The target is 4-hydroxy-4-methyl-2-oxoglutarate aldolase.

Target sequence: MHALFSTCDLCDAHRDALHTDALRVLPPVFRSFGKISRFRGKIATVQCHDDNALVRATLESAGMARVLVVDGAASMKRALLGGNLAALASQNGWAGVLVNGCVRDVHEILQVPIGVLALASMPAPPEKHGKGRVDAVVTIQDVIVRPGEWLYADEDGVIISREQLGLAL

Starting minibinder sequence: SYEGMSPEQAMKKYKDEMRELMVELLGEMMEILDELQKQGDKKRAAALEKEFKELNADIQNNNLFEPVREMYAQKLQEILAMQ

Predicted structure:
Amino acid sequence: MHALFSTCDLCDAHRDALHTDALRVLPPVFRSFGKISRFRGKIATVQCHDDNALVRATLESAGMARVLVVDGAASMKRALLGGNLAALASQNGWAGVLVNGCVRDVHEILQVPIGVLALASMPAPPEKHGKGRVDAVVTIQDVIVRPGEWLYADEDGVIISREQLGLAL
Amino acid sequence: SYEGMSPEQAMKKYKDEMRELMVELLGEMMEILDELQKQGDKKRAAALEKEFKELNADIQNNNLFEPVREMYAQKLQEILAMQ
């Protein structure tokens, strides 16, 4: 069984990389909405604006213990993830979803065994026109996040690493 | 605890907890697979990729039981012990 991680311990262990392109810390603006507050995984990305069709399409695929990073351009106008998509992500084996934007159905998301981080709750539903891009390099609160990088999240925050930080073989 | 729950509520709670644990194991497998591929260890990477795909399929098919998780955990240890 792999040991549990802490973002503080990972930062301590990787001081030379901290605040470089190898290991970045997201600004402390994300709130936890899901049942799980500690999660990590290889990053998949979706870039969109008030339109969650690509978020749904991505979460409908096999999660493979990945974390989906949704760059919603920090919009406060519409939610990009609700209770149904959170449940779908959990069912498909996603470890978590981080939304640079808003979520809805907060009472439902809280019951789902998955990590969900977002800026805020917003009751307005998203557009579904399919606008956006999958697998793009995104910018989350002025931090570059690339598909295939690694995200680690817990109660202290979120770090983004070019390489996985788990135990070497 | 499952006390005070209907059988349906207890099974859902168990399955939710097991899904969490099995997705955690799947994540551990992904980390190790990434490392094996970087090292060029094709034999262990191929063996682990097979188990990873099977575990992922069991998660998607709601085959969420502790003996299933324990089987995959044992297979992971056996792969890591391969020469």

All structures and binding outcomes here are computed predictions, and none was measured in an experiment.

## Mutant 1: Glu31

What happens when glutamate 31, in the binder's first helix, is mutated to aspartate?

Prediction: A large predicted loss, so the starting design remains the running best. Glu31 forms a salt bridge with target Arg40, rests against target Trp150 and hydrogen-bonds through its backbone to target Gln164. With aspartate, the binder cannot be placed reliably on the target. The charge is the same, which suggests that glutamate's extra reach matters.

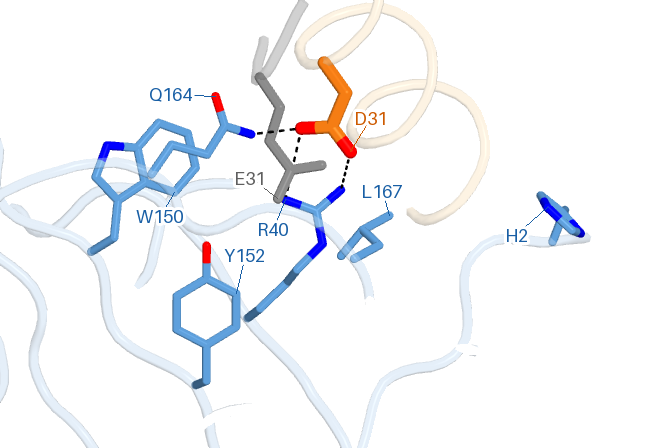
Glutamate 31 to aspartate, with the old side chain in gray, the new one in orange and target residues, including Arg40, Trp150 and Gln164, in blue. Throughout, dashed lines are the polar contacts of just the one model drawn; the text goes by what most predictions agree on, which may be fewer bonds.

## Mutant 2: Gly27

What is the effect of changing glycine 27 to glutamine in the binder's first helix?

Prediction: The predicted effect is positive, and this mutant becomes the running best. Glycine only grazes target Arg40 and Ala65, whereas glutamine packs against both. Elsewhere, binder Met30, Asp34 and Lys53 gain contacts with target Lys42, Gln164 and Met64, respectively. The added side chain may fill a gap, and replacing flexible glycine may also steady the helix.

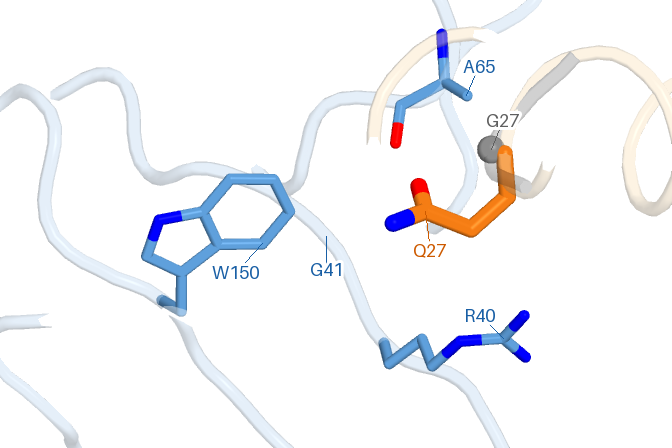
Glycine 27 to glutamine, shown with target Arg40, Gly41, Ala65 and Trp150.

## Mutant 3: Glu28

How does the binder respond to glutamate 28 to threonine, one position further along?

Prediction: Predicted binding is greatly reduced, and the mutation is dropped. Glu28 lies against target His2 and hydrogen-bonds to it, while threonine only brushes target Arg40 and Leu167. Binder Met30 and Lys53 also lose their new contacts. Threonine branches close to the backbone, a shape that may sit poorly in this helix.

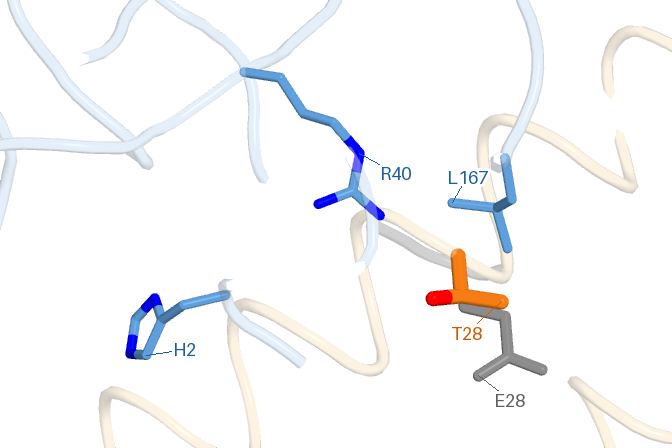
Glutamate 28 to threonine, shown with target His2, Arg40 and Leu167.

## Mutant 4: Glu20

What follows from mutating glutamate 20 to valine, earlier in the same helix?

Prediction: A large predicted gain makes this the running best. Glutamate packs against target Ile36 and Pro113, which valine hardly reaches, and binder Glu31 gains a contact with target Ala168. These contacts do not readily explain so large an effect. One possibility is that removing a charge beside nonpolar residues avoids the cost of stripping away its water.

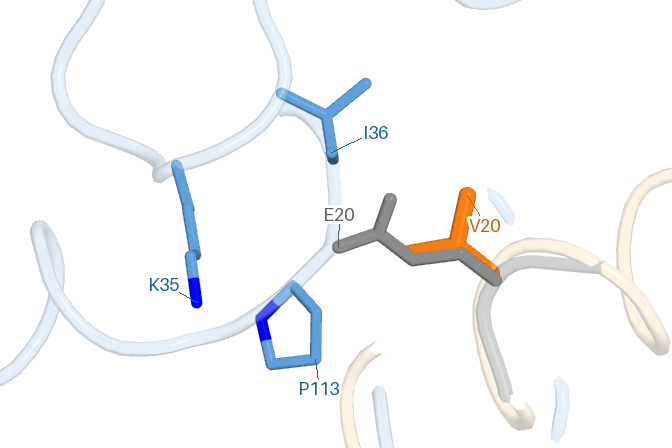
Glutamate 20 to valine, shown with target Lys35, Ile36 and Pro113.

## Mutant 5: Ile32

How does isoleucine 32 to phenylalanine, in the binder's first helix, fare?

Prediction: The predicted effect is strongly negative, so isoleucine stays. Ile32 lightly touches Ala168 and Leu169 at the target's C-terminus, but phenylalanine finds no lasting contact. Binder Glu31 loses target Ala168, although binder Val23 gains target Ala65. The aromatic ring may be too bulky for the target's tail to settle alongside.

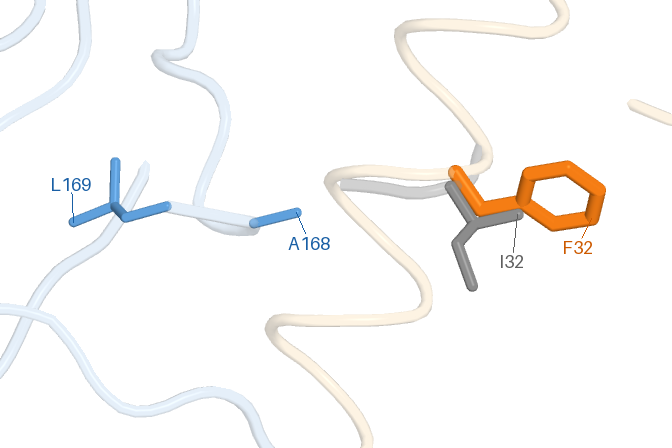
Isoleucine 32 to phenylalanine, shown with target Ala168 and Leu169.

## Mutant 6: Phe52

In the binder's second helix, what does phenylalanine 52 to alanine do?

Prediction: Predicted binding is improved, and Ala52 joins Val20 and Gln27 in the running best. Phenylalanine presses against target Met64, while alanine scarcely meets it. Binder Val23 gains target Ala65, and binder Met30 loses target Trp150. A smaller residue may let the helices seat more comfortably, even at the cost of direct contact.

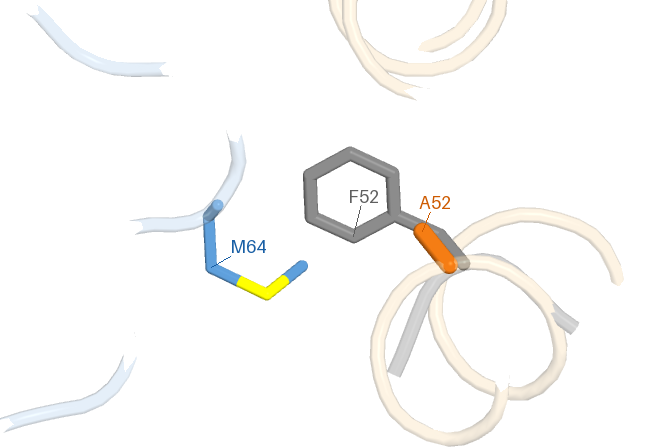
Phenylalanine 52 to alanine, shown with target Met64.

## Mutant 7: Arg19

What comes of arginine 19 to glutamine in the binder's first helix?

Prediction: Predicted binding is essentially unchanged, and arginine is kept. Arg19 hydrogen-bonds to the backbone of target Ser90 and Gln91. Glutamine bonds to both the backbone and side chain of Ser90, while binder Glu28 picks up target Met1. A neutral hydrogen-bonding group appears able to stand in for the charged one.

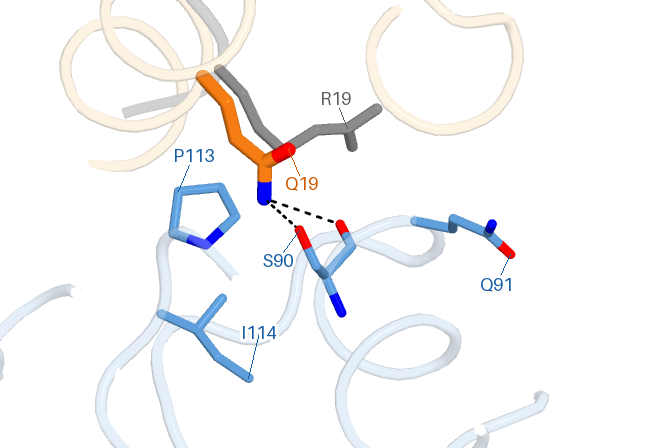
Arginine 19 to glutamine, shown with target Ser90, Gln91, Pro113 and Ile114.

## Mutant 8: Lys53

What happens with lysine 53 to leucine in the binder's second helix?

Prediction: The predicted effect is neutral, and the running best stands. Both side chains lie against target Met64. Lysine probably makes this contact through its hydrocarbon stem, so leucine would offer the methionine a similar nonpolar surface.

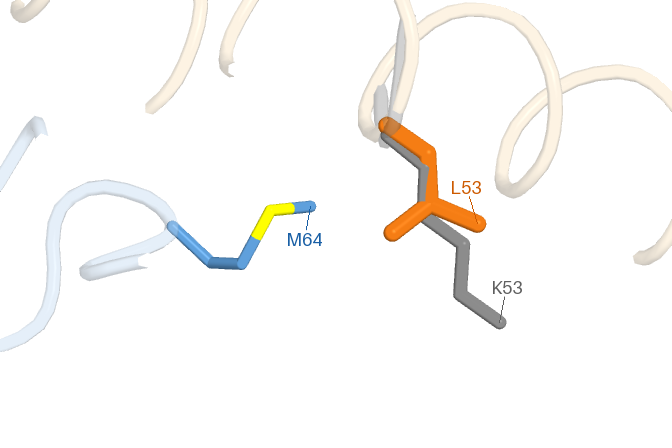
Lysine 53 to leucine, shown with target Met64.

## Mutant 9: Gln27

Back in the binder's first helix, how does glutamine 27 to serine compare?

Prediction: There is no clear predicted gain or loss, so glutamine stays. In the running best, Gln27 hydrogen-bonds to the backbone and side chain of target Arg40 and packs against it and target Ala65. Serine only skims them, but binder Glu31 gains packing against Arg40 and binder Asp34 forms a salt bridge with target Lys42. These new contacts may compensate.

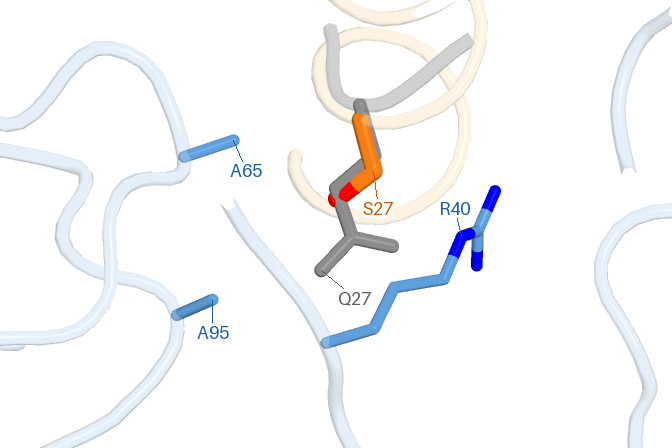
Glutamine 27 to serine, shown with target Arg40, Ala65 and Ala95.

## Mutant 10: Lys53

What does a charge reversal, lysine 53 to glutamate, do in the binder's second helix?

Prediction: Predicted binding stays about level, and lysine is retained. Glutamate keeps little of lysine's contact with target Met64, and binder Glu28 parts from target His2. Together with the leucine mutant, this suggests that neither charge nor close packing is critical at position 53.

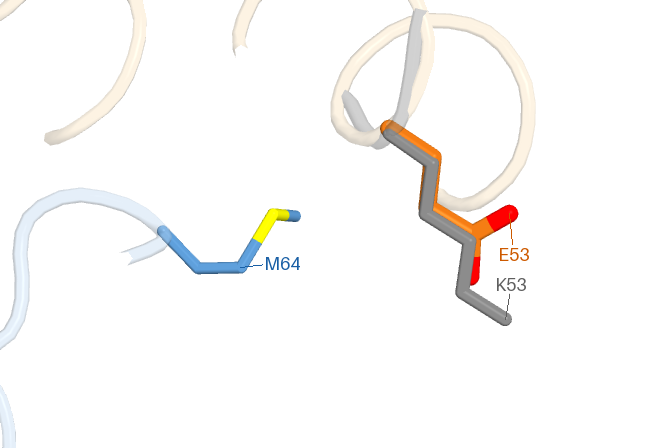
Lysine 53 to glutamate, shown with target Met64.

## Mutant 11: Asp34

What about the opposite reversal, aspartate 34 to lysine, in the binder's first helix?

Prediction: The result is a predicted loss, and aspartate stays. Asp34 rests on target Trp150 and hydrogen-bonds to target Gln164, despite the like charge of target Glu163 nearby. Lysine merely leans on Gln164. Binder Glu28 loses target His2 and Ala168, and binder Glu31 loses its hydrogen bond to the Ala168 backbone. These losses seem to outweigh a new salt bridge from binder Glu24 to target Arg40 and packing of binder Ile32 against target Leu169.

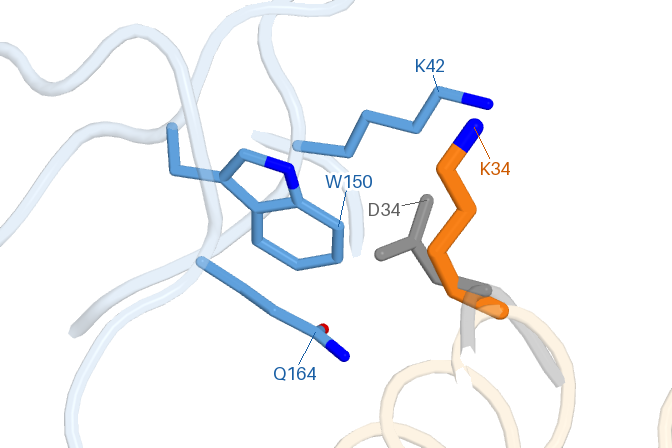
Aspartate 34 to lysine, shown with target Lys42, Trp150 and Gln164.

## Mutant 12: Gln60

How does shortening glutamine 60 to asparagine, in the binder's second helix, turn out?

Prediction: Predicted binding is much the same, and the mutation is set aside. Gln60 contacts target Ala62 and Asn92, hydrogen-bonding to the latter. Asn60 instead uses its backbone to bond with target Gln91, while binder Val23 loses target Ala65. One polar attachment seems to replace another.

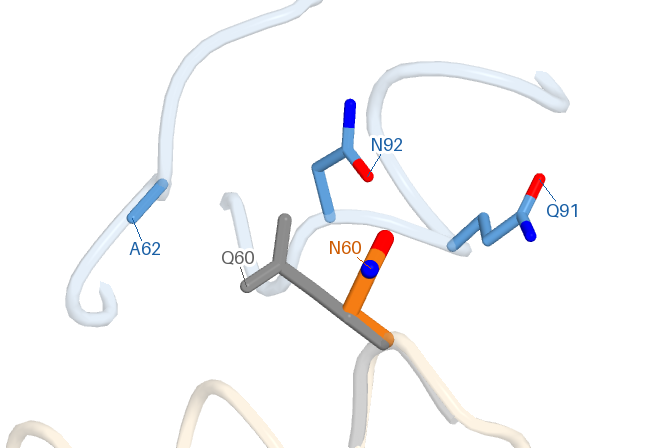
Glutamine 60 to asparagine, shown with target Ala62, Gln91 and Asn92.

## Mutant 13: Arg19

What is the effect of arginine 19 to tyrosine in the binder's first helix?

Prediction: The predicted effect is negligible, so arginine remains. Where arginine binds target Ser90 and Gln91, tyrosine hydrogen-bonds to the target backbone at Ala89, Gly93 and Trp94 and nestles against Ser90, Gly93, Pro113 and Ile114. Binder Val23 gains target Gly93, and binder Glu28 loses target His2. A richer set of contacts need not mean stronger predicted binding.

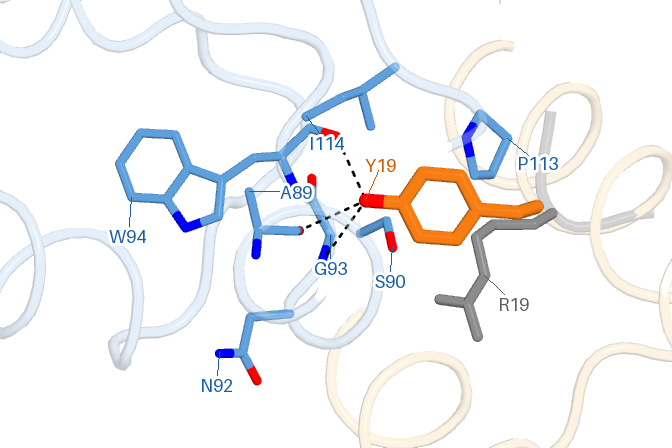
Arginine 19 to tyrosine, shown with target residues including Ala89, Ser90, Gly93, Trp94 and Pro113.

## Mutant 14: Glu28

How does glutamate 28 to asparagine fare in the same binder helix?

Prediction: Predicted binding is about unchanged, and glutamate is kept. Glu28 touches target His2 and Ala168. Asparagine keeps Ala168 and hydrogen-bonds to target Arg40, while binder Ile32 gains target Leu169. Neither the charge nor the His2 contact seems essential, so threonine's predicted loss may reflect its shape, though it was tried on an earlier running best.

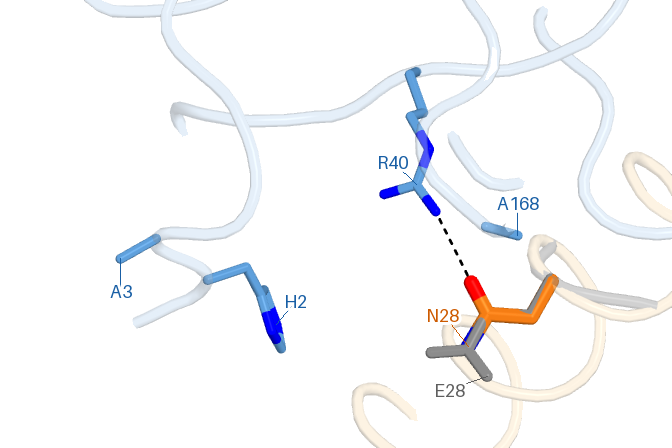
Glutamate 28 to asparagine, shown with target His2, Ala3, Arg40 and Ala168.

## Mutant 15: Asp16

What does aspartate 16 to leucine do, early in the binder's first helix?

Prediction: No appreciable predicted change follows, and the running best is retained. Both residues pack against target Pro113, and leucine also reaches target Lys35. Binder Val23 loses its contact with target Ala65, which may offset the added packing.

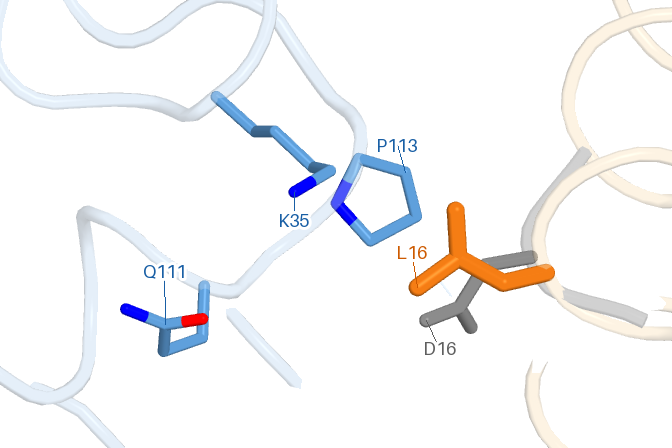
Aspartate 16 to leucine, shown with target Lys35, Gln111 and Pro113.

## Mutant 16: Arg19

One helical turn along, how does the binder respond to arginine 19 to methionine?

Prediction: The predicted effect is neutral, and arginine stays. Methionine gives up the hydrogen bonds to the backbone of target Ser90 and Gln91 and lies against Ser90 and Pro113. Binder Glu28 loses target His2. Hydrogen bonding from position 19 therefore appears dispensable.

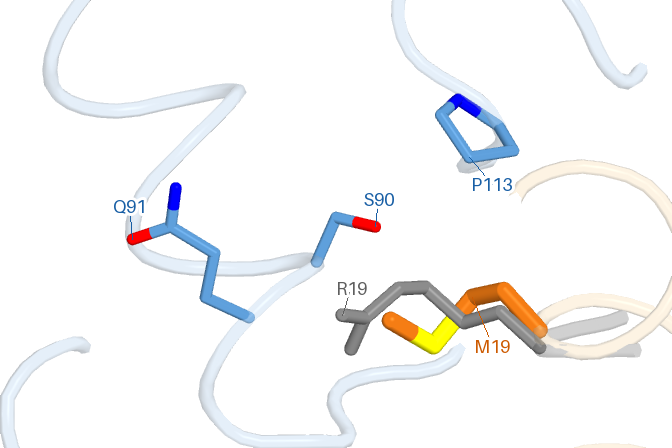
Arginine 19 to methionine, shown with target Ser90, Gln91 and Pro113.

## Mutant 17: Ala52

What results from alanine 52 to threonine in the binder's second helix?

Prediction: Predicted binding holds roughly steady, and alanine is kept. Both residues make only glancing contact with target Met64. Binder Gln27 loses a hydrogen bond to target Arg40, and binder Lys53 loses Met64. Threonine is still much smaller than phenylalanine, consistent with a preference for modest size here.

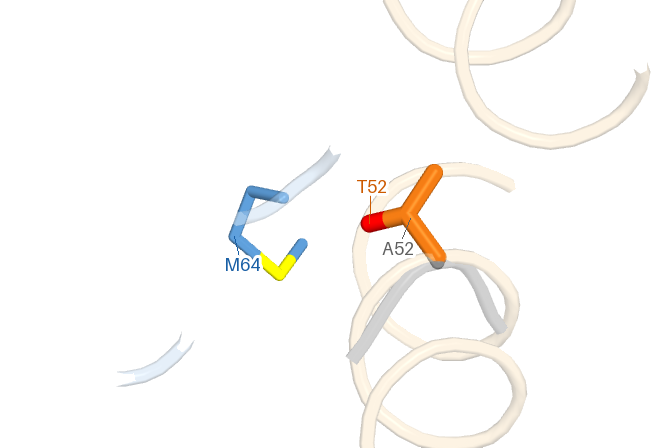
Alanine 52 to threonine, shown with target Met64.

## Mutant 18: Ile32

What happens with isoleucine 32 to valine in the binder's first helix?

Prediction: Neither a predicted gain nor a loss emerges, so isoleucine stays. Ile32 packs against target Ala168 in the running best, and valine only just reaches it. Binder Gln27 loses a hydrogen bond to target Arg40, and binder Glu28 and Gln60 lose target His2 and Ala62, respectively. The position seems to accept trimming more readily than an aromatic ring.

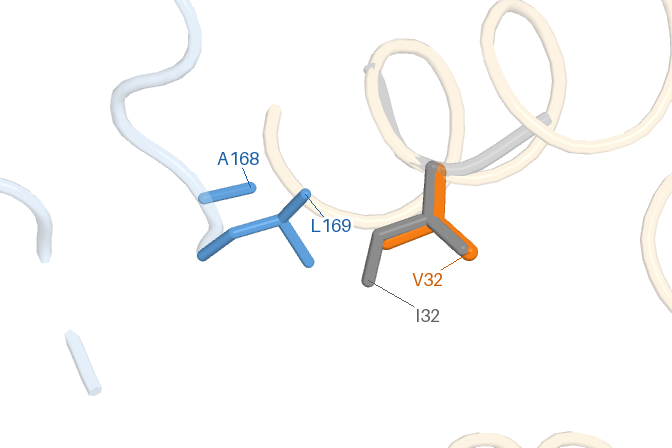
Isoleucine 32 to valine, shown with target Ala168 and Leu169.

## What the predictions favor

The best design overall is mutant 6, which combines glutamate 20 to valine, glycine 27 to glutamine and phenylalanine 52 to alanine. It shows a large predicted gain over the start, and its interface is modelled with confidence.

Final sequence: SYEGMSPEQAMKKYKDEMRVLMVELLQEMMEILDELQKQGDKKRAAALEKEAKELNADIQNNNLFEPVREMYAQKLQEILAMQ

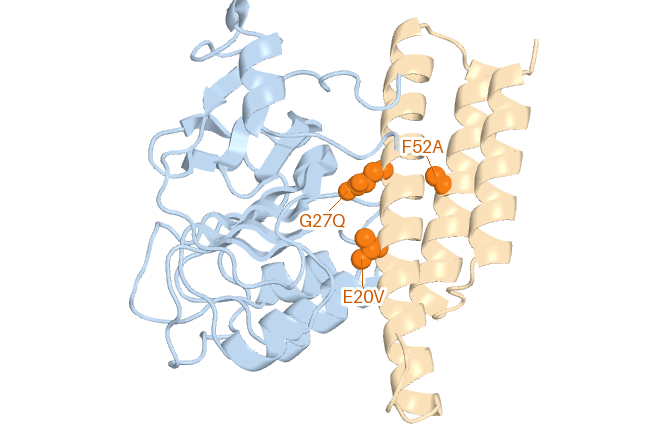
The whole final complex, with the target in pale blue, the binder in pale orange and the side chains that differ from the start as orange spheres.

The predictions favor an interface carried mainly by the binder's first helix. Position 31 calls for glutamate, long enough to pair with target Arg40 beside Trp150. Nearby, binder Asp34 hydrogen-bonds to target Gln164, and binder Lys38 pairs with target Glu163. Glutamine or serine is preferred to glycine at 27, valine to glutamate at 20, and a small residue to phenylalanine at 52. Glutamate or asparagine suits 28, and isoleucine or valine suits 32.

Binder Val23, Leu26 and Met30 cover the nonpolar patch around target Met64 and Ala65, and binder Asn56 hydrogen-bonds to the target backbone, though none of these was varied. Binder positions 16, 19, 53 and 60 tolerate the substitutions tried. In the binder, the predictions argue against shortening Glu31 to aspartate, or placing threonine at 28, lysine at 34 or phenylalanine at 32 or 52.